Engineer: Which surface of the target does this minibinder cover?

Analyst: It covers a helix face, neighboring strands and a long loop on an ASCH domain-containing protein from Bacillales. All structures and outcomes here are predictions, with no affinity measurements behind them.

Engineer: The target sequence is: MKWSELRKQCPNQFVLVEAISAYSQNGKRIIEEMEVIDRYHSASDAWNGYKQQHKTFPEKELYIFHTSKEEIEVEEQYFIGIRGRV

The 79-residue starting binder is: MKEKIIKVAEKIVKLLEKGGYEGDVYLLDGKKYYDIFDKEPEDFKNLNLSKEEQQELKDLIYEFDRLMIELLEEKAKNQ

The two are predicted to dock like this:
Amino acid sequence: MKWSELRKQCPNQFVLVEAISAYSQNGKRIIEEMEVIDRYHSASDAWNGYKQQHKTFPEKELYIFHTSKEEIEVEEQYFIGIRGRV
Amino acid sequence: MKEKIIKVAEKIVKLLEKGGYEGDVYLLDGKKYYDIFDKEPEDFKNLNLSKEEQQELKDLIYEFDRLMIELLEEKAKNQ
């Protein structure tokens, strides 16, 4: 589903999503379609949910977003010795 | 906030390299990157580190988790 649809289903909360269709452009990751894995009311629960999913399914492209945001942005970051998407 | 997270992660990477960590890496353009975003202290218990260095690594991993939670809270508020 698209972000605008996801926001309607899961208003004002954290969501853990898997990117279904995405591409990189100008140092950003553009996520066209995603699937909701789980939803949370706290950042701590969302972070713990992310860690469990990433450990179980390391191949999934996972993100935590908050549905209060009208738009989502992901910057691809490759630090010295560290891989991250923040 | 990102600057704090990066500094903590760099300290973690230095200890992992010193201890001979060879797990969960990501290659980009032939350079090695560590995937530390789901690691717990138990994942590193067998490294070649002193007891003091193992404790430092544990403290840094917990600090990393705390900073990531704070980042998520800030992103939820600042929109």

Round one makes A9->L + L28->F + F37->R in the binder. On the target, helical A9 touches I82, strand residue L28 touches Y78, and loop residue F37 meets W47, R83 and G84. What happens?

Analyst: The variant ranks better and becomes the current lead. R37 hydrogen-bonds to target Y50 and H54, F28 rests against target Q77 and F79, and L9 makes little contact. Arginine plausibly suits those polar ring groups, though no substitution earns individual credit.

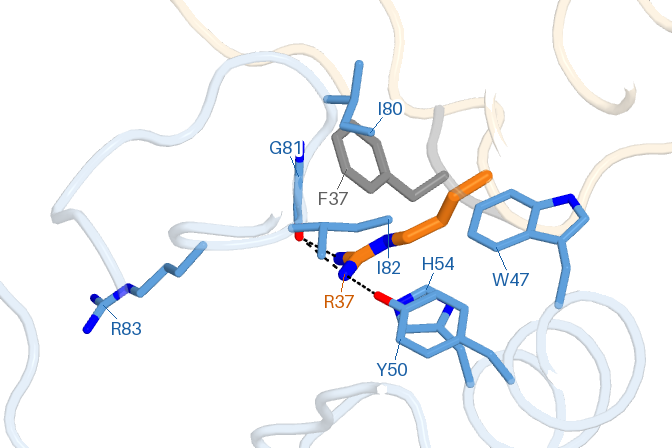
F37->R near target W47, Y50 and H54, with the old side chain gray, the new one orange and target residues blue. Dashes in these pictures mark polar contacts in a single prediction; the text follows the consensus of the predictions, so the two can differ.

Engineer: And V25->P + D38->G + I69->V? In the loops, V25 has no lasting contact and D38 touches target K55; I69, in helix two, meets target A43, S44 and W47.

Analyst: A predicted gain makes this the current lead. V69 keeps the same partners, P25 and G38 contribute little contact, and binder D35 regains a hydrogen bond to target H54 lost in round one. Proline and glycine may help by reshaping the loops.

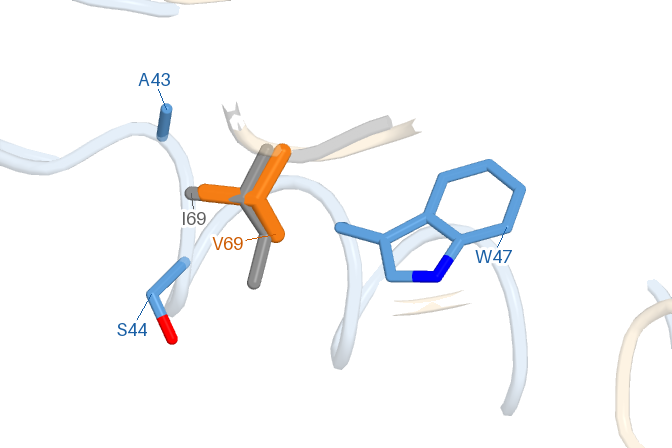
I69->V beside target A43, S44 and W47.

Engineer: What about Y26->H + D65->Y? Strand residue Y26 hydrogen-bonds to target F79's backbone; helical D65 hydrogen-bonds to target W47 and salt-bridges target K51.

Analyst: It ranks far worse, and no reliable binding arrangement emerges. Histidine may lack tyrosine's reach, while Y65 cannot supply aspartate's charge.

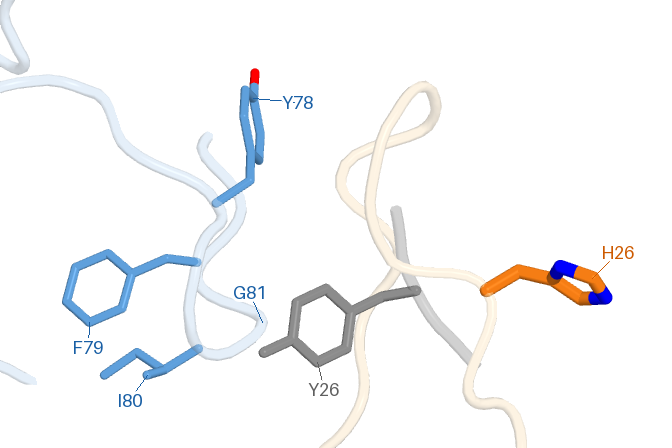
Y26->H overlaid on the earlier pose, near target F79, I80 and G81.

Engineer: How does Y26->Q + V69->Y + Q79->H fare? Y26 lies along target F79 through G81, V69 against the target helix, and terminal Q79 grazes target S68 and K69.

Analyst: The predicted loss is large. The binder shifts, Q26 only brushes target G81, Y69 loses target A43, and H79 has no regular partner. Losing the ring at 26 or crowding position 69 could be responsible.

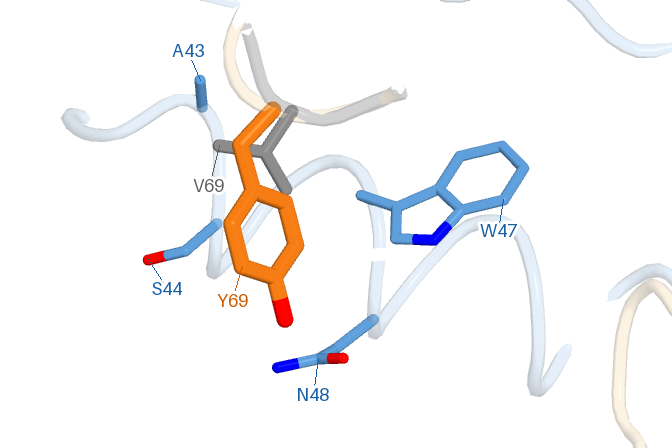
V69->Y beside target A43, S44 and W47.

Engineer: Take K2->N + F28->L + M68->V. K2 in helix one pairs with target E75, F28 covers target Q77 through F79, and M68 in helix two touches target W47.

Analyst: The ranking is essentially unchanged, so the current lead stays. The salt bridge disappears and the binder moves, but V68 still meets target W47, L28 touches target Q77 and I82, and R37 bonds to the latter's backbone. Gains may offset losses.

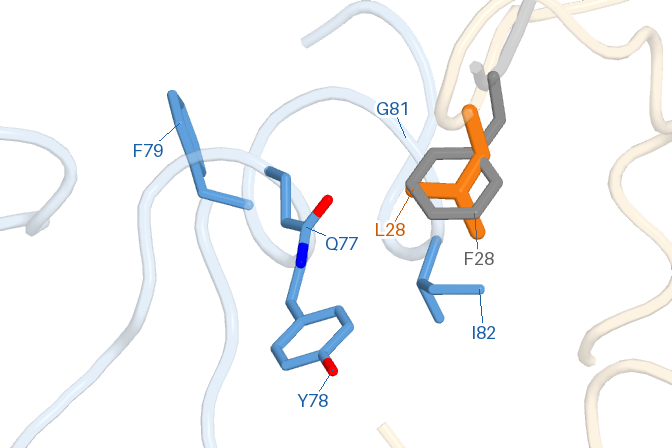
F28->L near target Q77, F79 and I82.

Engineer: What of F64->L + L72->F + E73->Y, all in helix two? F64 contacts target W47 and I80, L72 target W47 and I64, and E73 target A43.

Analyst: It underperforms badly in silico. L64 loses both partners and Y73 scarcely reaches the target, although F72 adds target V86. Position 64 may need its large hydrophobic ring.

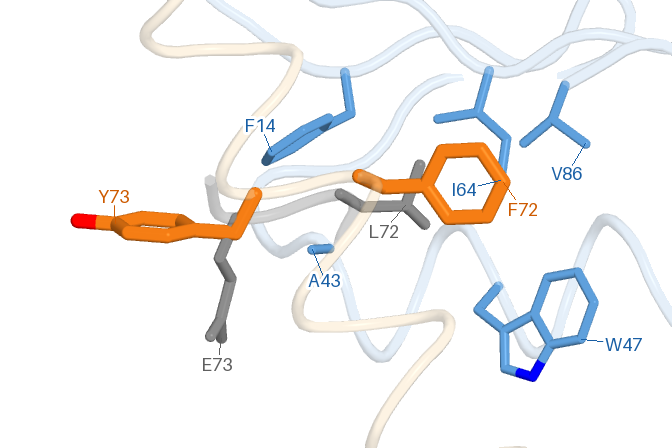
L72->F + E73->Y near target A43, W47, I64 and V86.

Engineer: And I6->F + L72->K? I6 in helix one leans on target F79, and L72 on target W47 and I64.

Analyst: The pair is predicted to destabilize the complex greatly. The binder cannot be placed with confidence; burying lysine's charge against hydrophobic residues is one possible cause.

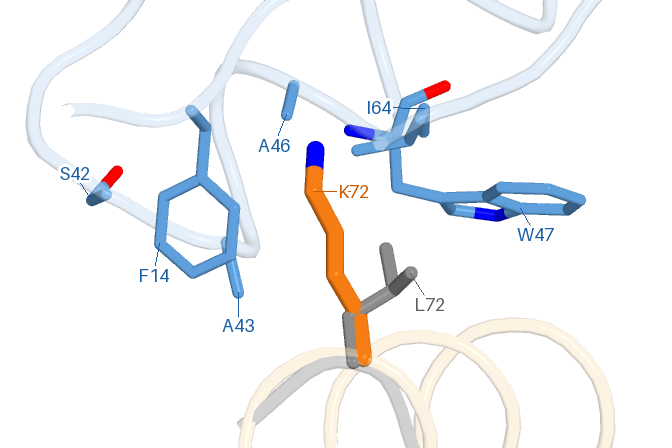
L72->K overlaid on the earlier pose, near target F14, W47 and I64.

Engineer: Those positions recur in I6->R + F28->M + L72->Y, alongside F28, which lies against the target loop. What follows?

Analyst: The predicted effect is about neutral, and the current lead holds. R6 only skims target F79, but M28 retains target Y78 and F79, and Y72 keeps leucine's partners. Positions 28 and 72 seem to tolerate some other large, uncharged residues.

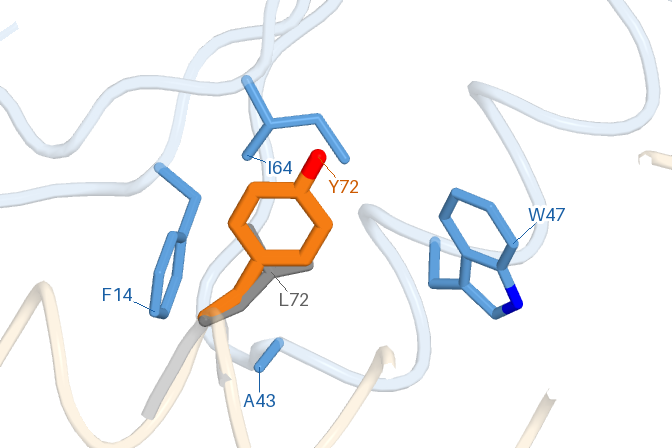
L72->Y beside target W47 and I64.

Engineer: What about I5->V + L27->S + D65->L? I5 touches target F79, strand residue L27 has no consistent partner, and D65 bonds to target W47 and K51.

Analyst: A large predicted loss follows, with no dependable pose. Leucine can make neither of aspartate's polar bonds, and serine might also unsettle the binder's fold.

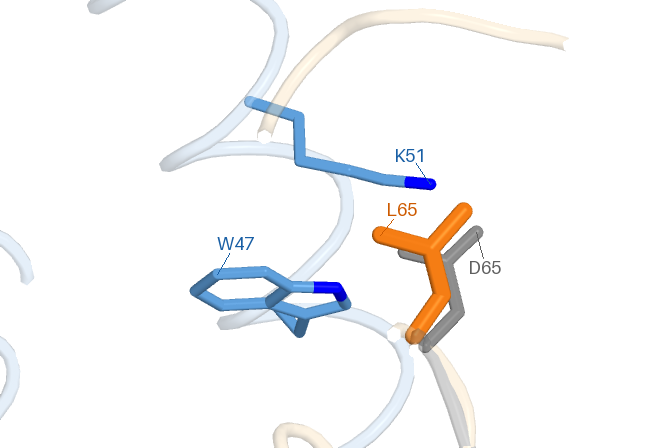
D65->L overlaid on the earlier pose, near target W47 and K51.

Engineer: And F64->H + E73->R, where F64 meets target W47 and I80, and binder E73 meets target A43?

Analyst: This ranks worse. R73 keeps its contact, whereas H64 loses target I80 and hardly reaches W47. As with leucine, a smaller side chain at 64 probably fills the space poorly.

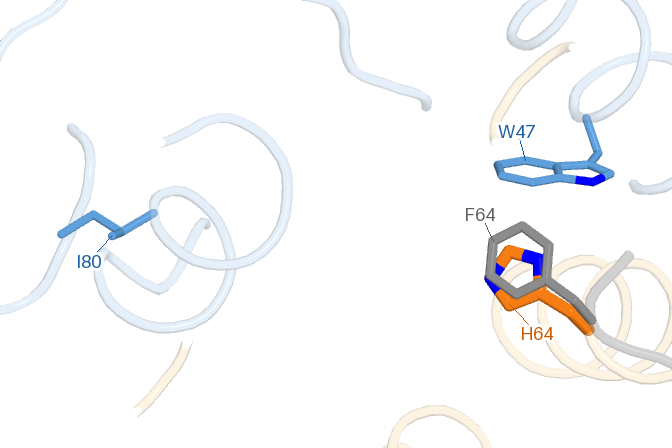
F64->H near target W47 and I80.

Engineer: Consider D35->G + E40->A + A76->V. In the loops, D35 hydrogen-bonds to target H54 and E40 grazes target K51; helical A76 sits against target F14 and H66.

Analyst: The predicted effect is strongly negative. V76 keeps its partners, but the binder shifts, G35 and A40 disengage, and both hydrogen bonds to target H54 vanish. D35 may help hold binder R37 in place.

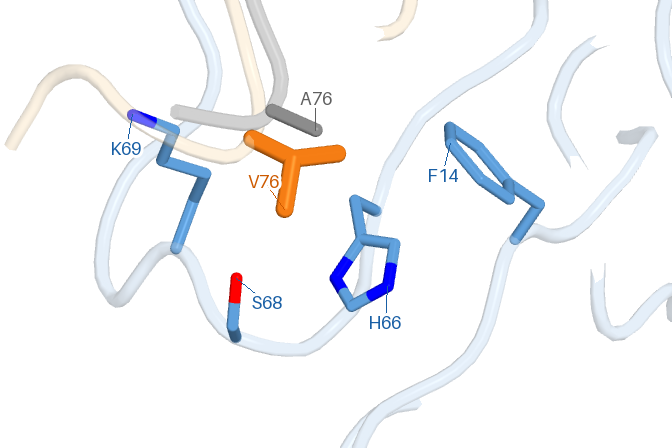
A76->V beside target F14 and H66.

Engineer: How about D65->F + E73->K + A76->K? The old residues contact target W47 and K51, A43, and F14 and H66, respectively.

Analyst: It ranks far worse, and its placement is uncertain. Each replacement of D65 so far accompanies a large predicted loss, suggesting its polar bonds matter, though it never changes alone.

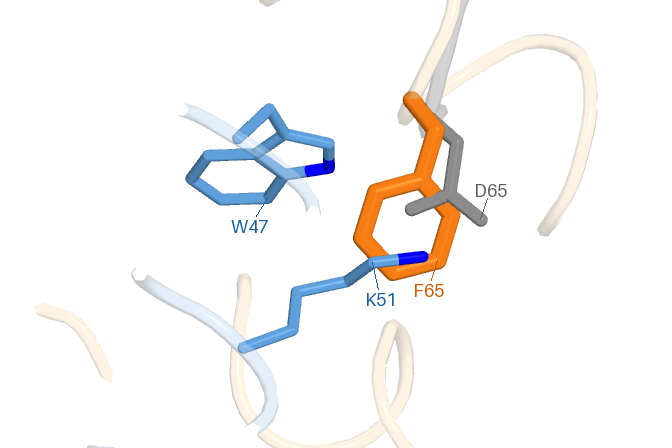
D65->F overlaid on the earlier pose, near target W47 and K51.

Engineer: What does R37->N + M68->W do? R37 hydrogen-bonds to target Y50, H54 and the I80 backbone, while M68 touches target W47.

Analyst: It is predicted to destabilize the complex substantially. W68 still meets target W47, but N37 trades those bonds for one to target G81's backbone. Asparagine is probably too short to bridge the target's helix and loop.

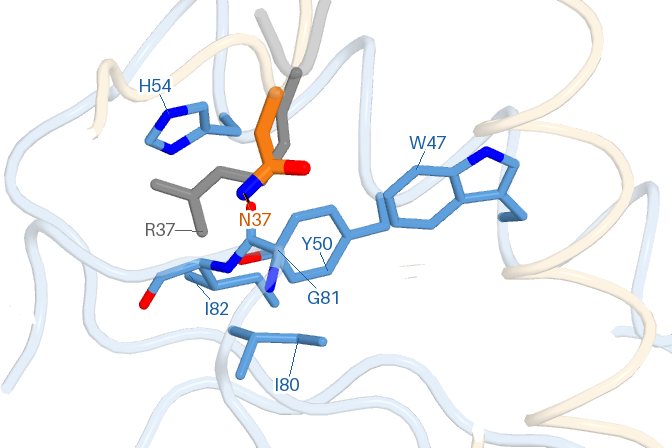
R37->N near target Y50, H54, I80 and G81.

Engineer: And Q54->F + L71->Y? Both old residues sit in helix two without sustained target contact.

Analyst: This outperforms the current lead in silico and replaces it. Y71 reaches target F79 and V86, while F54 stays off the interface and R37 loses touch with target W47. Added aromatic packing is the likely reason, although Y71 is not tested alone.

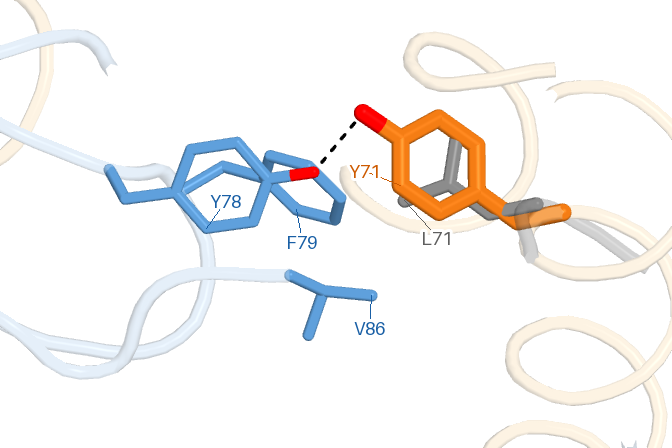
L71->Y near target Y78, F79 and V86.

Engineer: What about R37->W + V69->I + L72->M? R37 links target Y50, H54 and I80, V69 meets the target helix, and L72 touches target W47 and I64.

Analyst: The result is a large predicted loss. I69 and M72 keep their partners, and W37 bonds to target H54, but the bonds to target Y50 and I80 go, as does binder Y26's bond to target F79. A rigid ring may be unable to reproduce arginine's network.

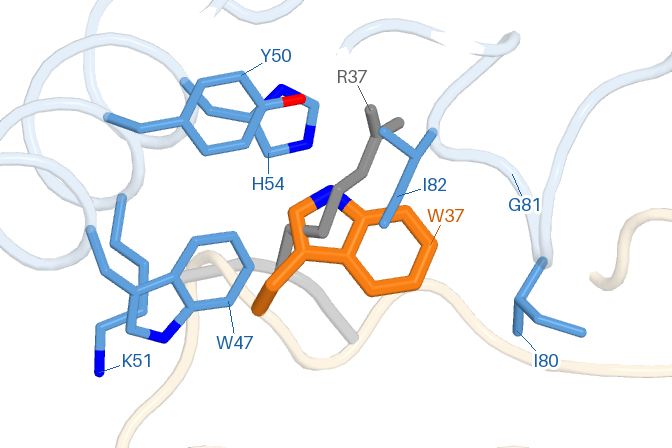
R37->W near target W47, Y50, K51 and H54.

Engineer: And L9->H + K75->G? L9 brushes target F79 and I80; K75 in helix two bonds through its backbone to target K69, and also to target V86's backbone.

Analyst: The predicted effect is negative. H9 picks up target Y78, but G75 loses both bonds, and binder F64 leaves target W47. Glycine may loosen the end of the helix.

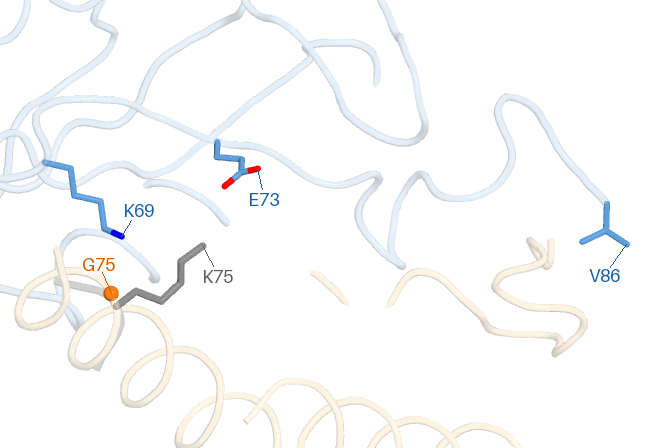
K75->G near target K69, E73 and V86.

Engineer: Which design is best overall?

Analyst: The one from round fourteen, which ranks far better than the start and has a confidently predicted interface. It carries A9->L + V25->P + L28->F + F37->R + D38->G + Q54->F + I69->V + L71->Y.

Its sequence is: MKEKIIKVLEKIVKLLEKGGYEGDPYLFDGKKYYDIRGKEPEDFKNLNLSKEEFQELKDLIYEFDRLMVEYLEEKAKNQ

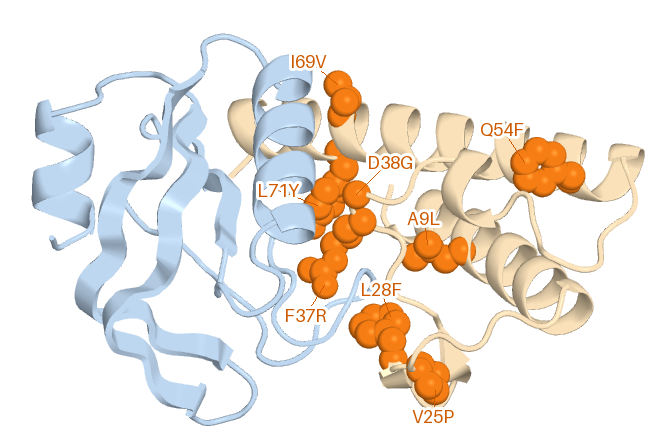
The final complex, with the target pale blue, the binder pale orange and side chains that differ from the start as orange spheres.

Engineer: What does this target want from a binder?

Analyst: The predictions favor aromatic binder residues along the target loop around F79, namely Y26, F28 and Y71, with some latitude at 28. Around target W47, they favor a hydrophobic helix face built from binder F64, M68, V69 and L72. They also favor specific polar partners: binder D65 for target W47 and K51, D35 for target H54, and a long hydrogen-bond donor, R37, spanning target Y50, H54 and I80.

Because substitutions come in groups, the cautions are inferences. The predictions argue against shrinking binder positions 26 or 64, removing the acid at 65, replacing R37 with a short or rigid residue, charging position 72, or putting glycine at 35 or 75.